# A minibinder against a clostridial SGNH hydrolase-type esterase

## The starting design and how it sat

The starting design was a 78-residue minibinder for an SGNH hydrolase-type esterase domain-containing protein from Clostridia.

Target sequence: MKNGDIDTAIGMYPKNIFLTYGINDIEAYQNSDTFIKLYGEVVDKIQSKLPNTNIYICSILPVTSSAISKQPKFNNISSWNQDIKNLCNKKGVTYIDANSVLANGGYEPDGIHFGVKGIKKWLDLFIQSANL

Starting binder: MIKADIAIIVNQGFDLDGLLKELEFLEDFKDIEIGNYKAKTAELYKYGDYLYLAIKDPDRGPILLIFKDEDKLKEAIK

Predicted starting complex, target first:
């Protein structure tokens, strides 16, 4: 999570902000403790600077079995998503469970990033969640 | 104060360039202000009933802004 990207988004004064962190962090850490602490600090910063902005945190999206074979830490996605959901409840912000909508959304060759069809479904979910 | 309807910090599961190739390109912008942020480059697209402004400055991860309509966009950009 980079503070520069958060500061940039805050400076745009969005009505609704969607945060999509986790996939790179799960490779970097042995567990979610540091990630959840830092994510909570990001939420606190947005709530302090933009008290009227709706904050949404998206689940870490699933990856292919091939990606898991290359990075076994991706087996932890489900438990990290529960920790993210718990953080959302604690901070009073909205958790977006995208996994049930995007389970077969098509992947790039890395087995991690979604192709265009999946991204469109993801964006439609965000628009629906924001009541836009 | 000028507000986008949605801001997405693009960090995972999101191939912005691949998405933008399938959207209707409207125009590009250079050296514009969006709220307190000075964007070096931004690209405007249409998809469905919404306007999508992609901020792709090299020093930051991509940010996608979504506006309900052209009036909201005009309020956001100076």
């Amino acid at each position: 999570m980079k503070n520069g990207d958060i500061d940039t988004a805050i400076g745009m004064y969005p009505k609704n902000i969607f945060l999509t962190y986790g996939i790179n962090d799960i490779e970097a850490y042995q567990n979610s403790d540091t990630f959840i602490k830092l994510y909570g600090e990001v939420v606190d910063k947005i709530q302090s600077k933009l008290p009227n902005t709706n904050i949404y945190i998206c689940s870490i999206l699933p990856v292919t079995s091939s990606a898991i074979s290359k990075q076994p830490k991706f087996n932890n996605i489900s438990s990290w998503n529960q920790d993210i959901k718990n953080l959302c409840n604690k901070k009073g912000v909205t958790y977006i469970d995208a996994n049930s909508v995007l389970a077969n959304g098509g992947y790039e060759p890395d087995g991690i990033h979604f192709g265009v069809k999946g991204i469109k479904k993801w964006l439609d979910l965000f628009i629906q969640s924001a009541n836009l | 104060m000028i507000k986008a309807d949605i801001a997405i910090i693009v960090n995972q599961g999101f191939d912005l360039d691949g998405l933008l190739k399938e959207l209707e390109f409207l125009e590009d912008f250079k050296d514009i202000e969006i709220g307190n942020y000075k964007a070096k480059t931004a690209e405007l697209y249409k998809y469905g009933d919404y306007l999508y402004l992609a901020i792709k400055d090299p020093d930051r991860g991509p940010i996608l802004l979504i506006f309900k309509d052209e009036d909201k966009l005009k309020e956001a950009i100076k």

The binder's first strand paired with the target strand at Asn16 and Phe18. On one side, binder Ile6, Phe14 and Leu19 met the target helix running from Val116 to Ala130. On the other, the binder's sheet covered target Thr8, Ala9 and Met12.

All structures and outcomes here were computed, and none was tested by experiment. Each mutant was made from the best design so far and compared with it.

## The paired strand and binder helix

The first mutant changed alanine 7 to methionine and isoleucine 8 to tyrosine. In this strand, Ala7 had touched target Pro14, and Ile8 target Phe126. The pair was predicted to be damaging. Met7 reached target Ala9 and Met12, and Tyr8 hydrogen-bonded to target Thr20, but binder Ile9 lost contacts. The added bulk may have displaced neighbouring residues.

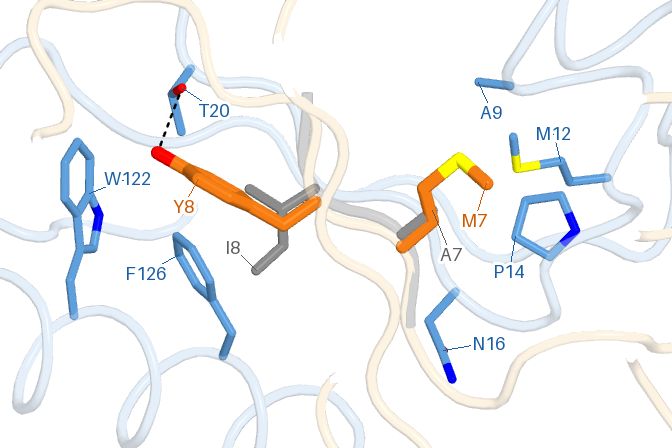
Alanine 7 to methionine and isoleucine 8 to tyrosine near target Met12, Thr20 and Phe126, with old side chains gray, new ones orange and target residues blue. The close-ups each come from a single predicted structure, whose polar contacts are dashed; only those that persist from model to model count as bonds in the text.

Leucine 19 to valine came with lysine 68 to arginine. Helical Leu19 had lain against target Ile119, Lys120 and Leu123, and loop residue Lys68 against target Leu132. The modelled interface held steady. Val19 met target Val116 and Ile119, Arg68 approached the like-charged target Lys15, and binder Glu22 lost its salt bridge. New contacts from binder Tyr47 and Tyr52 perhaps compensated.

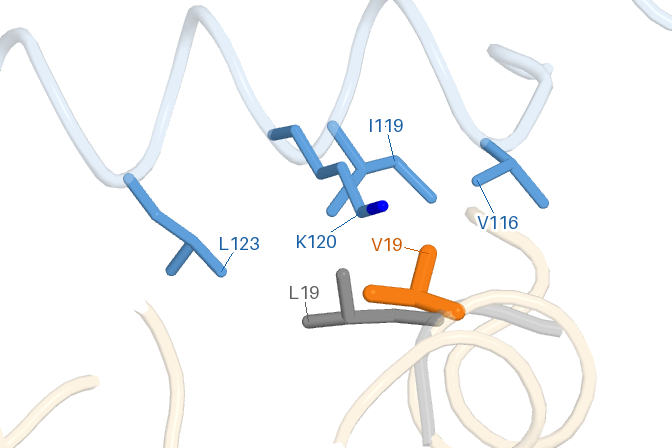
Leucine 19 to valine beside target Val116, Ile119, Lys120 and Leu123.

Next, leucine 19 to phenylalanine, at the same helical contact, joined isoleucine 66 to lysine, where the strand had grazed target Ile127 and Leu132. This was predicted to be severely damaging, and the binder could not be placed reliably. Either a crowded ring or a charge beside hydrophobic residues could have been responsible.

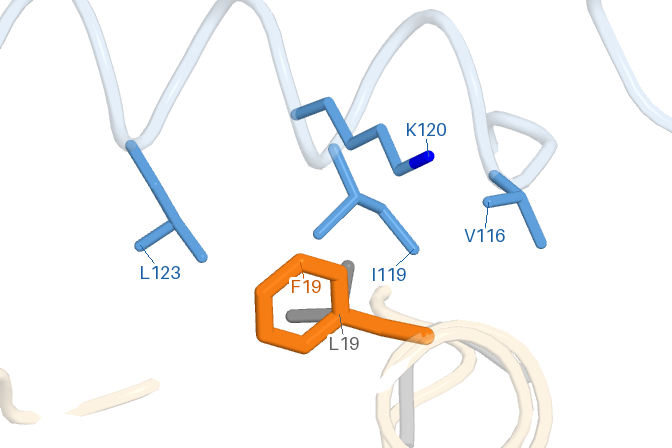
Leucine 19 to phenylalanine with target Ile119, Lys120 and Leu123.

## The flanking loops

Aspartate 15 to lysine was combined with arginine 60 to tyrosine. Asp15 had sat near the like-charged target Glu108, while Arg60 had hydrogen-bonded to target Gly4 and Thr8. Both were predicted to be tolerated together, without net gain. Lys15 formed a salt bridge with target Glu108, while Tyr60 merely touched target Thr8, so gain and loss may have cancelled.

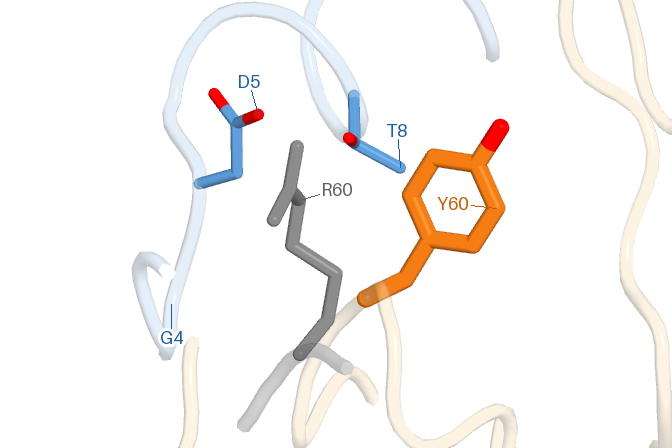
Arginine 60 to tyrosine near target Gly4, Asp5 and Thr8.

Another mutant changed isoleucine 2 to glutamate and aspartate 15 to asparagine. Ile2 had only brushed target Met12 and Tyr13, and Asp15 still faced target Glu108. The modelled interface improved, making this the best design so far, and both changes were carried forward. Glu2 contacted target Lys15, while Asn15 lightly touched target Glu108 and Ile119. Better-matched charges plausibly helped, though neither change was tested alone.

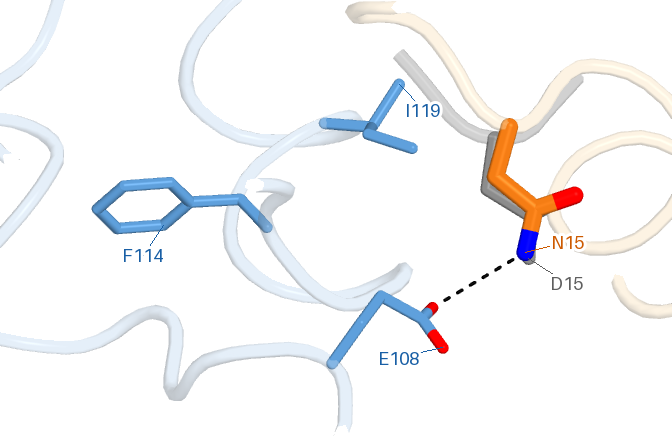
Aspartate 15 to asparagine near target Glu108, Phe114 and Ile119.

Asparagine 36 to serine accompanied tyrosine 52 to arginine. Asn36 had hydrogen-bonded to target Gly11 and Tyr13, and strand residue Tyr52 had skimmed target Leu123 and Ile127. The modelled interface neither improved nor deteriorated. Ser36 let go of target Tyr13 and Arg52 found no lasting partner, but the backbone bond to target Gly11 survived. The old side chains therefore seemed dispensable.

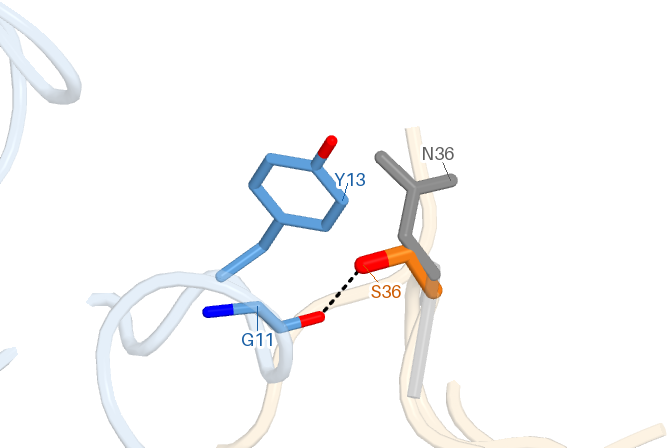
Asparagine 36 to serine beside target Gly11 and Tyr13.

## The face of the binder's sheet

Alanine 7 to isoleucine was paired with isoleucine 66 to arginine. Ala7 had made backbone hydrogen bonds with target Asn16 and Phe18, and Ile66 had grazed target Ile127. The modelled interface deteriorated sharply. Ile7 lost those bonds, and Arg66 made only faint contact with target Ile127 and Leu132. A branched side chain may have pried the strands apart, although a positive charge at 66 had also featured in the earlier collapse.

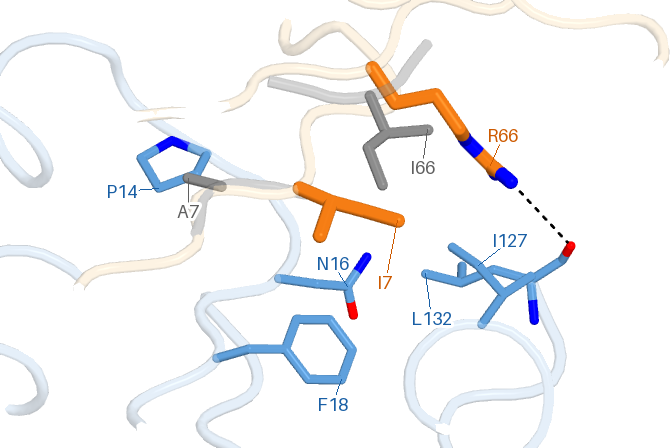
Alanine 7 to isoleucine and isoleucine 66 to arginine near target Asn16, Phe18, Ile127 and Leu132.

Methionine 1 to phenylalanine came with isoleucine 6 to leucine. Met1 had been in slight contact with target Tyr13, whereas Ile6 nestled among target Phe18, Ile127, Ala130 and Leu132. The prediction was strongly damaging. Phe1 remained peripheral, while Leu6 gained target Asn16 but lost Ile127 and Ala130. This suggested that the pocket selected for shape as well as hydrophobicity.

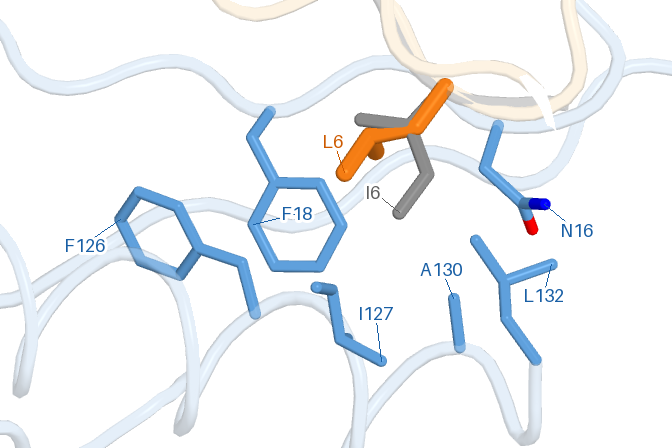
Isoleucine 6 to leucine among target Phe18, Ile127, Ala130 and Leu132.

The following mutant changed glycine 61 to arginine and isoleucine 63 to tryptophan. The loop backbone at Gly61 had bonded to target Asp5, and Ile63 had covered target Thr8, Ala9 and Met12. The modelled interface deteriorated. Arg61 formed a salt bridge with target Asp5 and Trp63 reached target Ile17, but binder Ile9 and Ile55 lost contacts. The large ring possibly lifted its neighbours away.

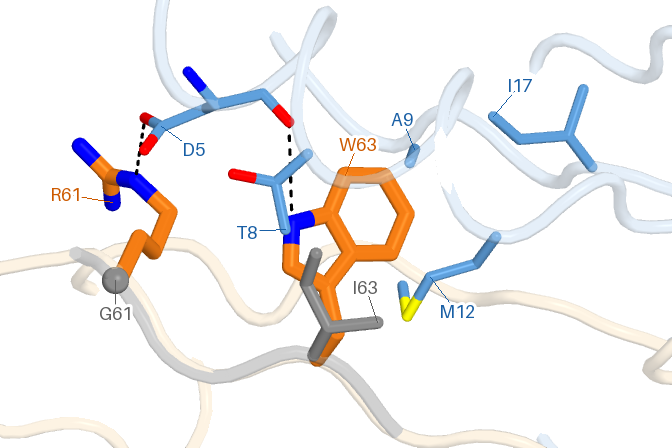
Isoleucine 63 to tryptophan and glycine 61 to arginine near target Asp5, Thr8, Met12 and Ile17.

Aspartate 5 to arginine was tried with leucine 19 to valine. Binder Asp5 had bonded through its backbone to target Asn16 and touched target Leu132, while Leu19 rested on the target helix. These changes were predicted to be damaging. Val19 shifted as before, and backbone pairing rearranged around target Met12 to Lys15. Since Val19 had been tolerated earlier, Arg5, positive beside target Lys15, was the likelier cause.

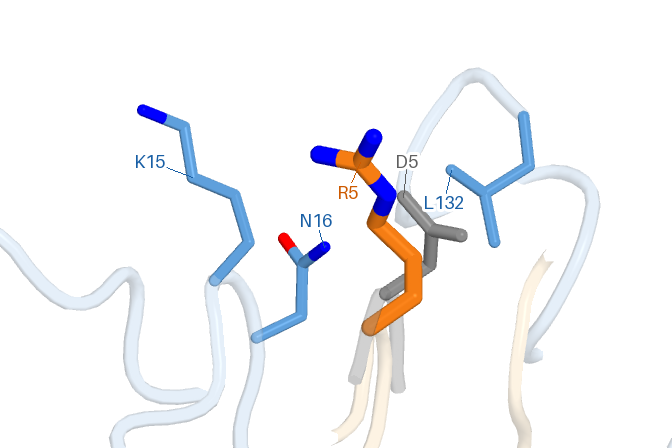
Aspartate 5 to arginine near target Lys15, Asn16 and Leu132.

Asparagine 11 to lysine joined tyrosine 50 to methionine. Loop residue Asn11 had hydrogen-bonded to target Thr20, and Tyr50 to the backbone of target Leu132. The modelled interface deteriorated. Lys11 gained a salt bridge to target Asp5, while Met50 still touched target Ile127 and Leu132. Both old side-chain hydrogen bonds vanished, which may have outweighed the new charge pair.

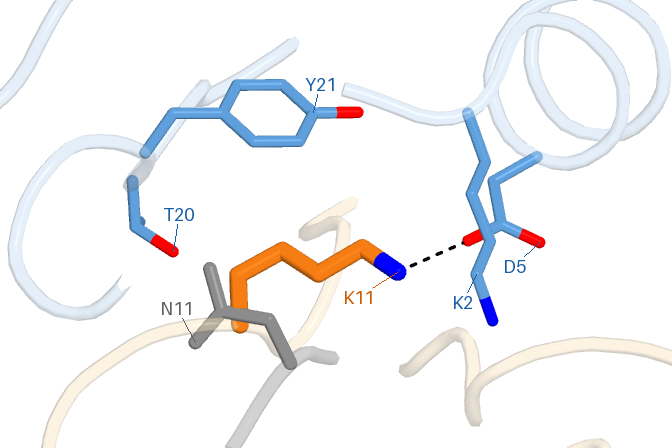
Asparagine 11 to lysine near target Asp5, Thr20 and Tyr21.

Tyrosine 52 to asparagine and isoleucine 55 to leucine altered a single strand. Tyr52 had skimmed target Leu123 and Ile127, and Ile55 had touched target Met12. The combination was predicted to be damaging. Asn52 still brushed target Leu123 and Leu55 kept target Met12, so the contacts offered little explanation.

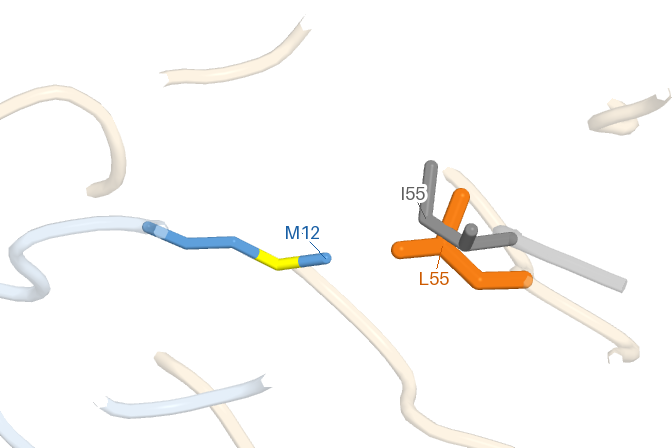
Isoleucine 55 to leucine beside target Met12.

Isoleucine 6 to threonine came with isoleucine 63 to arginine. The first had filled the pocket by target Phe18, and the second had covered target Thr8, Ala9 and Met12. Here the modelled interface deteriorated. Thr6 only grazed target Pro14 and Asn16, and Arg63 left its patch for a salt bridge with target Asp5. Polar side chains apparently could not replace the hydrophobic packing.

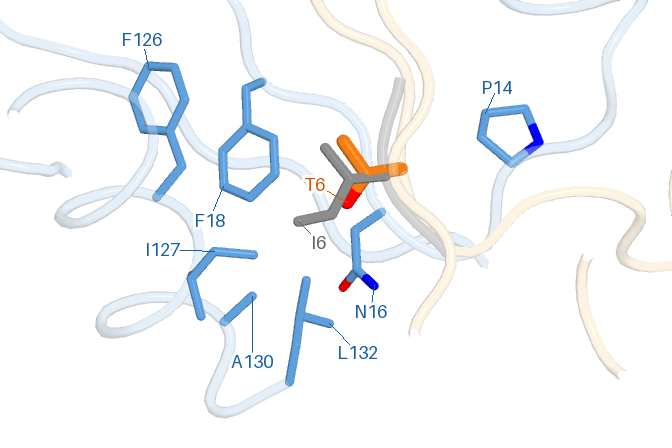
Isoleucine 6 to threonine near target Asn16, Phe18, Ile127 and Leu132.

## The rim and the ends of the paired strand

Arginine 60 to tyrosine returned, now with leucine 65 to valine. Arg60 had touched target Gly4 in this design, and strand residue Leu65 target Met12. The pair was predicted to be tolerated, leaving the standing unchanged. Tyr60 lay against target Lys2, Gly4 and Asp5, and Val65 retained target Met12. Position 60 thus appeared permissive.

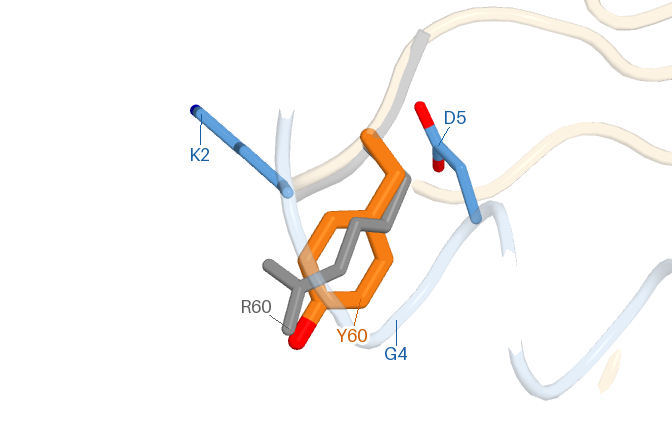
Arginine 60 to tyrosine near target Lys2, Gly4 and Asp5, with the old binder overlaid on the new pose.

Glutamate 2 to proline accompanied isoleucine 34 to leucine. Glu2 had contacted target Lys15, and strand residue Ile34 target Met12. The modelled interface deteriorated. Both contacts persisted, so the cause was unclear, although proline removed a negative charge near the lysine.

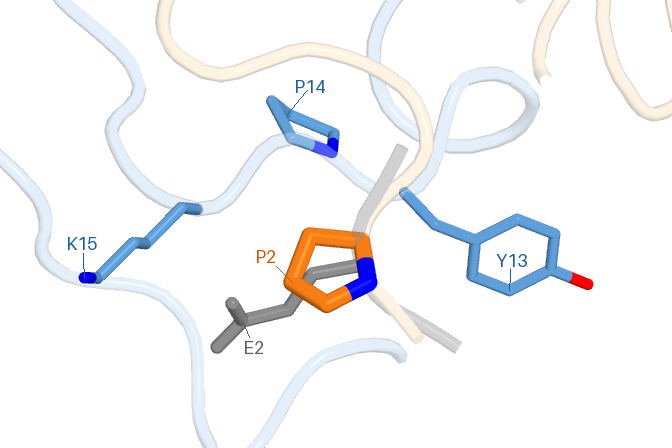
Glutamate 2 to proline near target Tyr13, Pro14 and Lys15.

Isoleucine 9 to tyrosine was combined with asparagine 36 to tyrosine. Ile9 had rested on target Asp5, Ile6 and Ala9, and Asn36 had bonded to target Gly11 and Tyr13. The mutant was predicted to be damaging. Tyr9 hydrogen-bonded to target Asp5 and met Tyr21 but left Ile6 and Ala9, while Tyr36 lost the bond to target Tyr13. Serine had lost that bond without net cost, so the ring at 9 was perhaps the poorer fit.

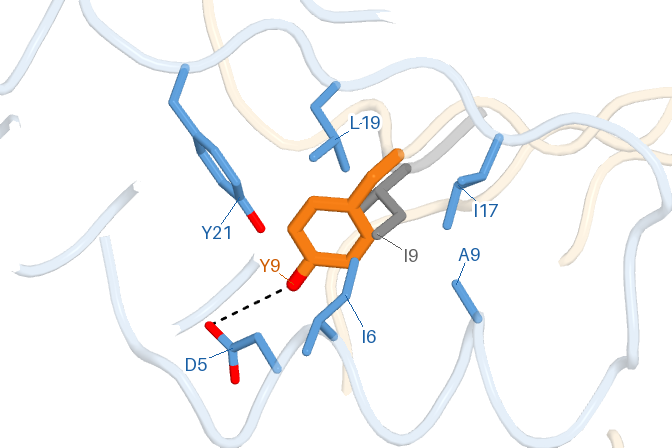
Isoleucine 9 to tyrosine near target Asp5, Ile6, Ala9 and Tyr21.

Aspartate 5 to glutamate came with phenylalanine 14 to methionine. Binder Asp5 had paired with target Asn16 and touched Leu132, while loop residue Phe14 lay on target Ile119 and Trp122. This was predicted to be advantageous, and both changes were kept. Met14 preserved the ring's contacts, and Glu5 added a salt bridge to target Lys15. The longer acid probably reached the lysine more easily, though Met14 may also have contributed.

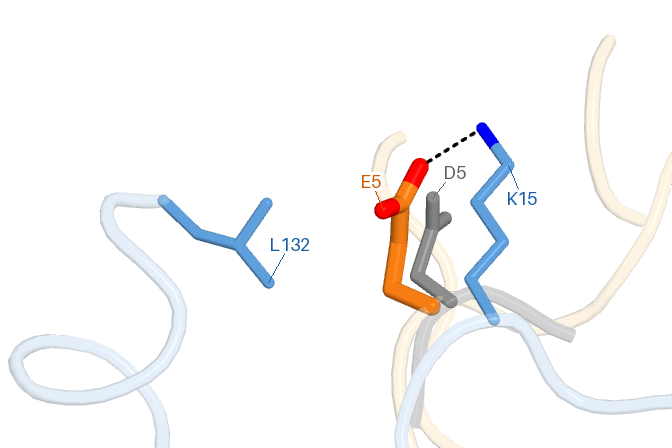
Aspartate 5 to glutamate beside target Lys15 and Leu132.

## What the target asked of a binder

That mutant, carrying Glu2, Glu5, Met14 and Asn15, was the overall best. Its interface was confidently modelled and greatly improved over the start.

Final binder: MEKAEIAIIVNQGMNLDGLLKELEFLEDFKDIEIGNYKAKTAELYKYGDYLYLAIKDPDRGPILLIFKDEDKLKEAIK

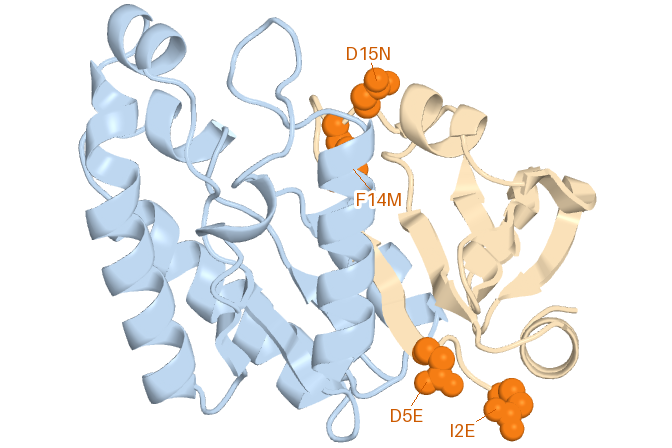
The final complex, with the target pale blue, the binder pale orange and side chains differing from the start as orange spheres.

Because changes came in pairs, preferences at single positions remained inferences. The predictions favored a strand paired with target Asn16 and Phe18, with isoleucine at binder position 6, a small alanine at 7 and isoleucine at 9. They favored aliphatic side chains at 34, 55, 63 and 65 over target Met12, and hydrophobic ones at 14, 19 and 66 along the target's Ile119 to Ile127 helix. Around this core, they favored glutamates at 2 and 5 near target Lys15, neutral asparagine at 15 near target Glu108, and the hydrogen bonds of Asn11 and Tyr50.

They disfavored bulky replacements at binder positions 7, 9 and 63, positive charge at 5 or 66, and salt bridges gained at the expense of hydrophobic packing.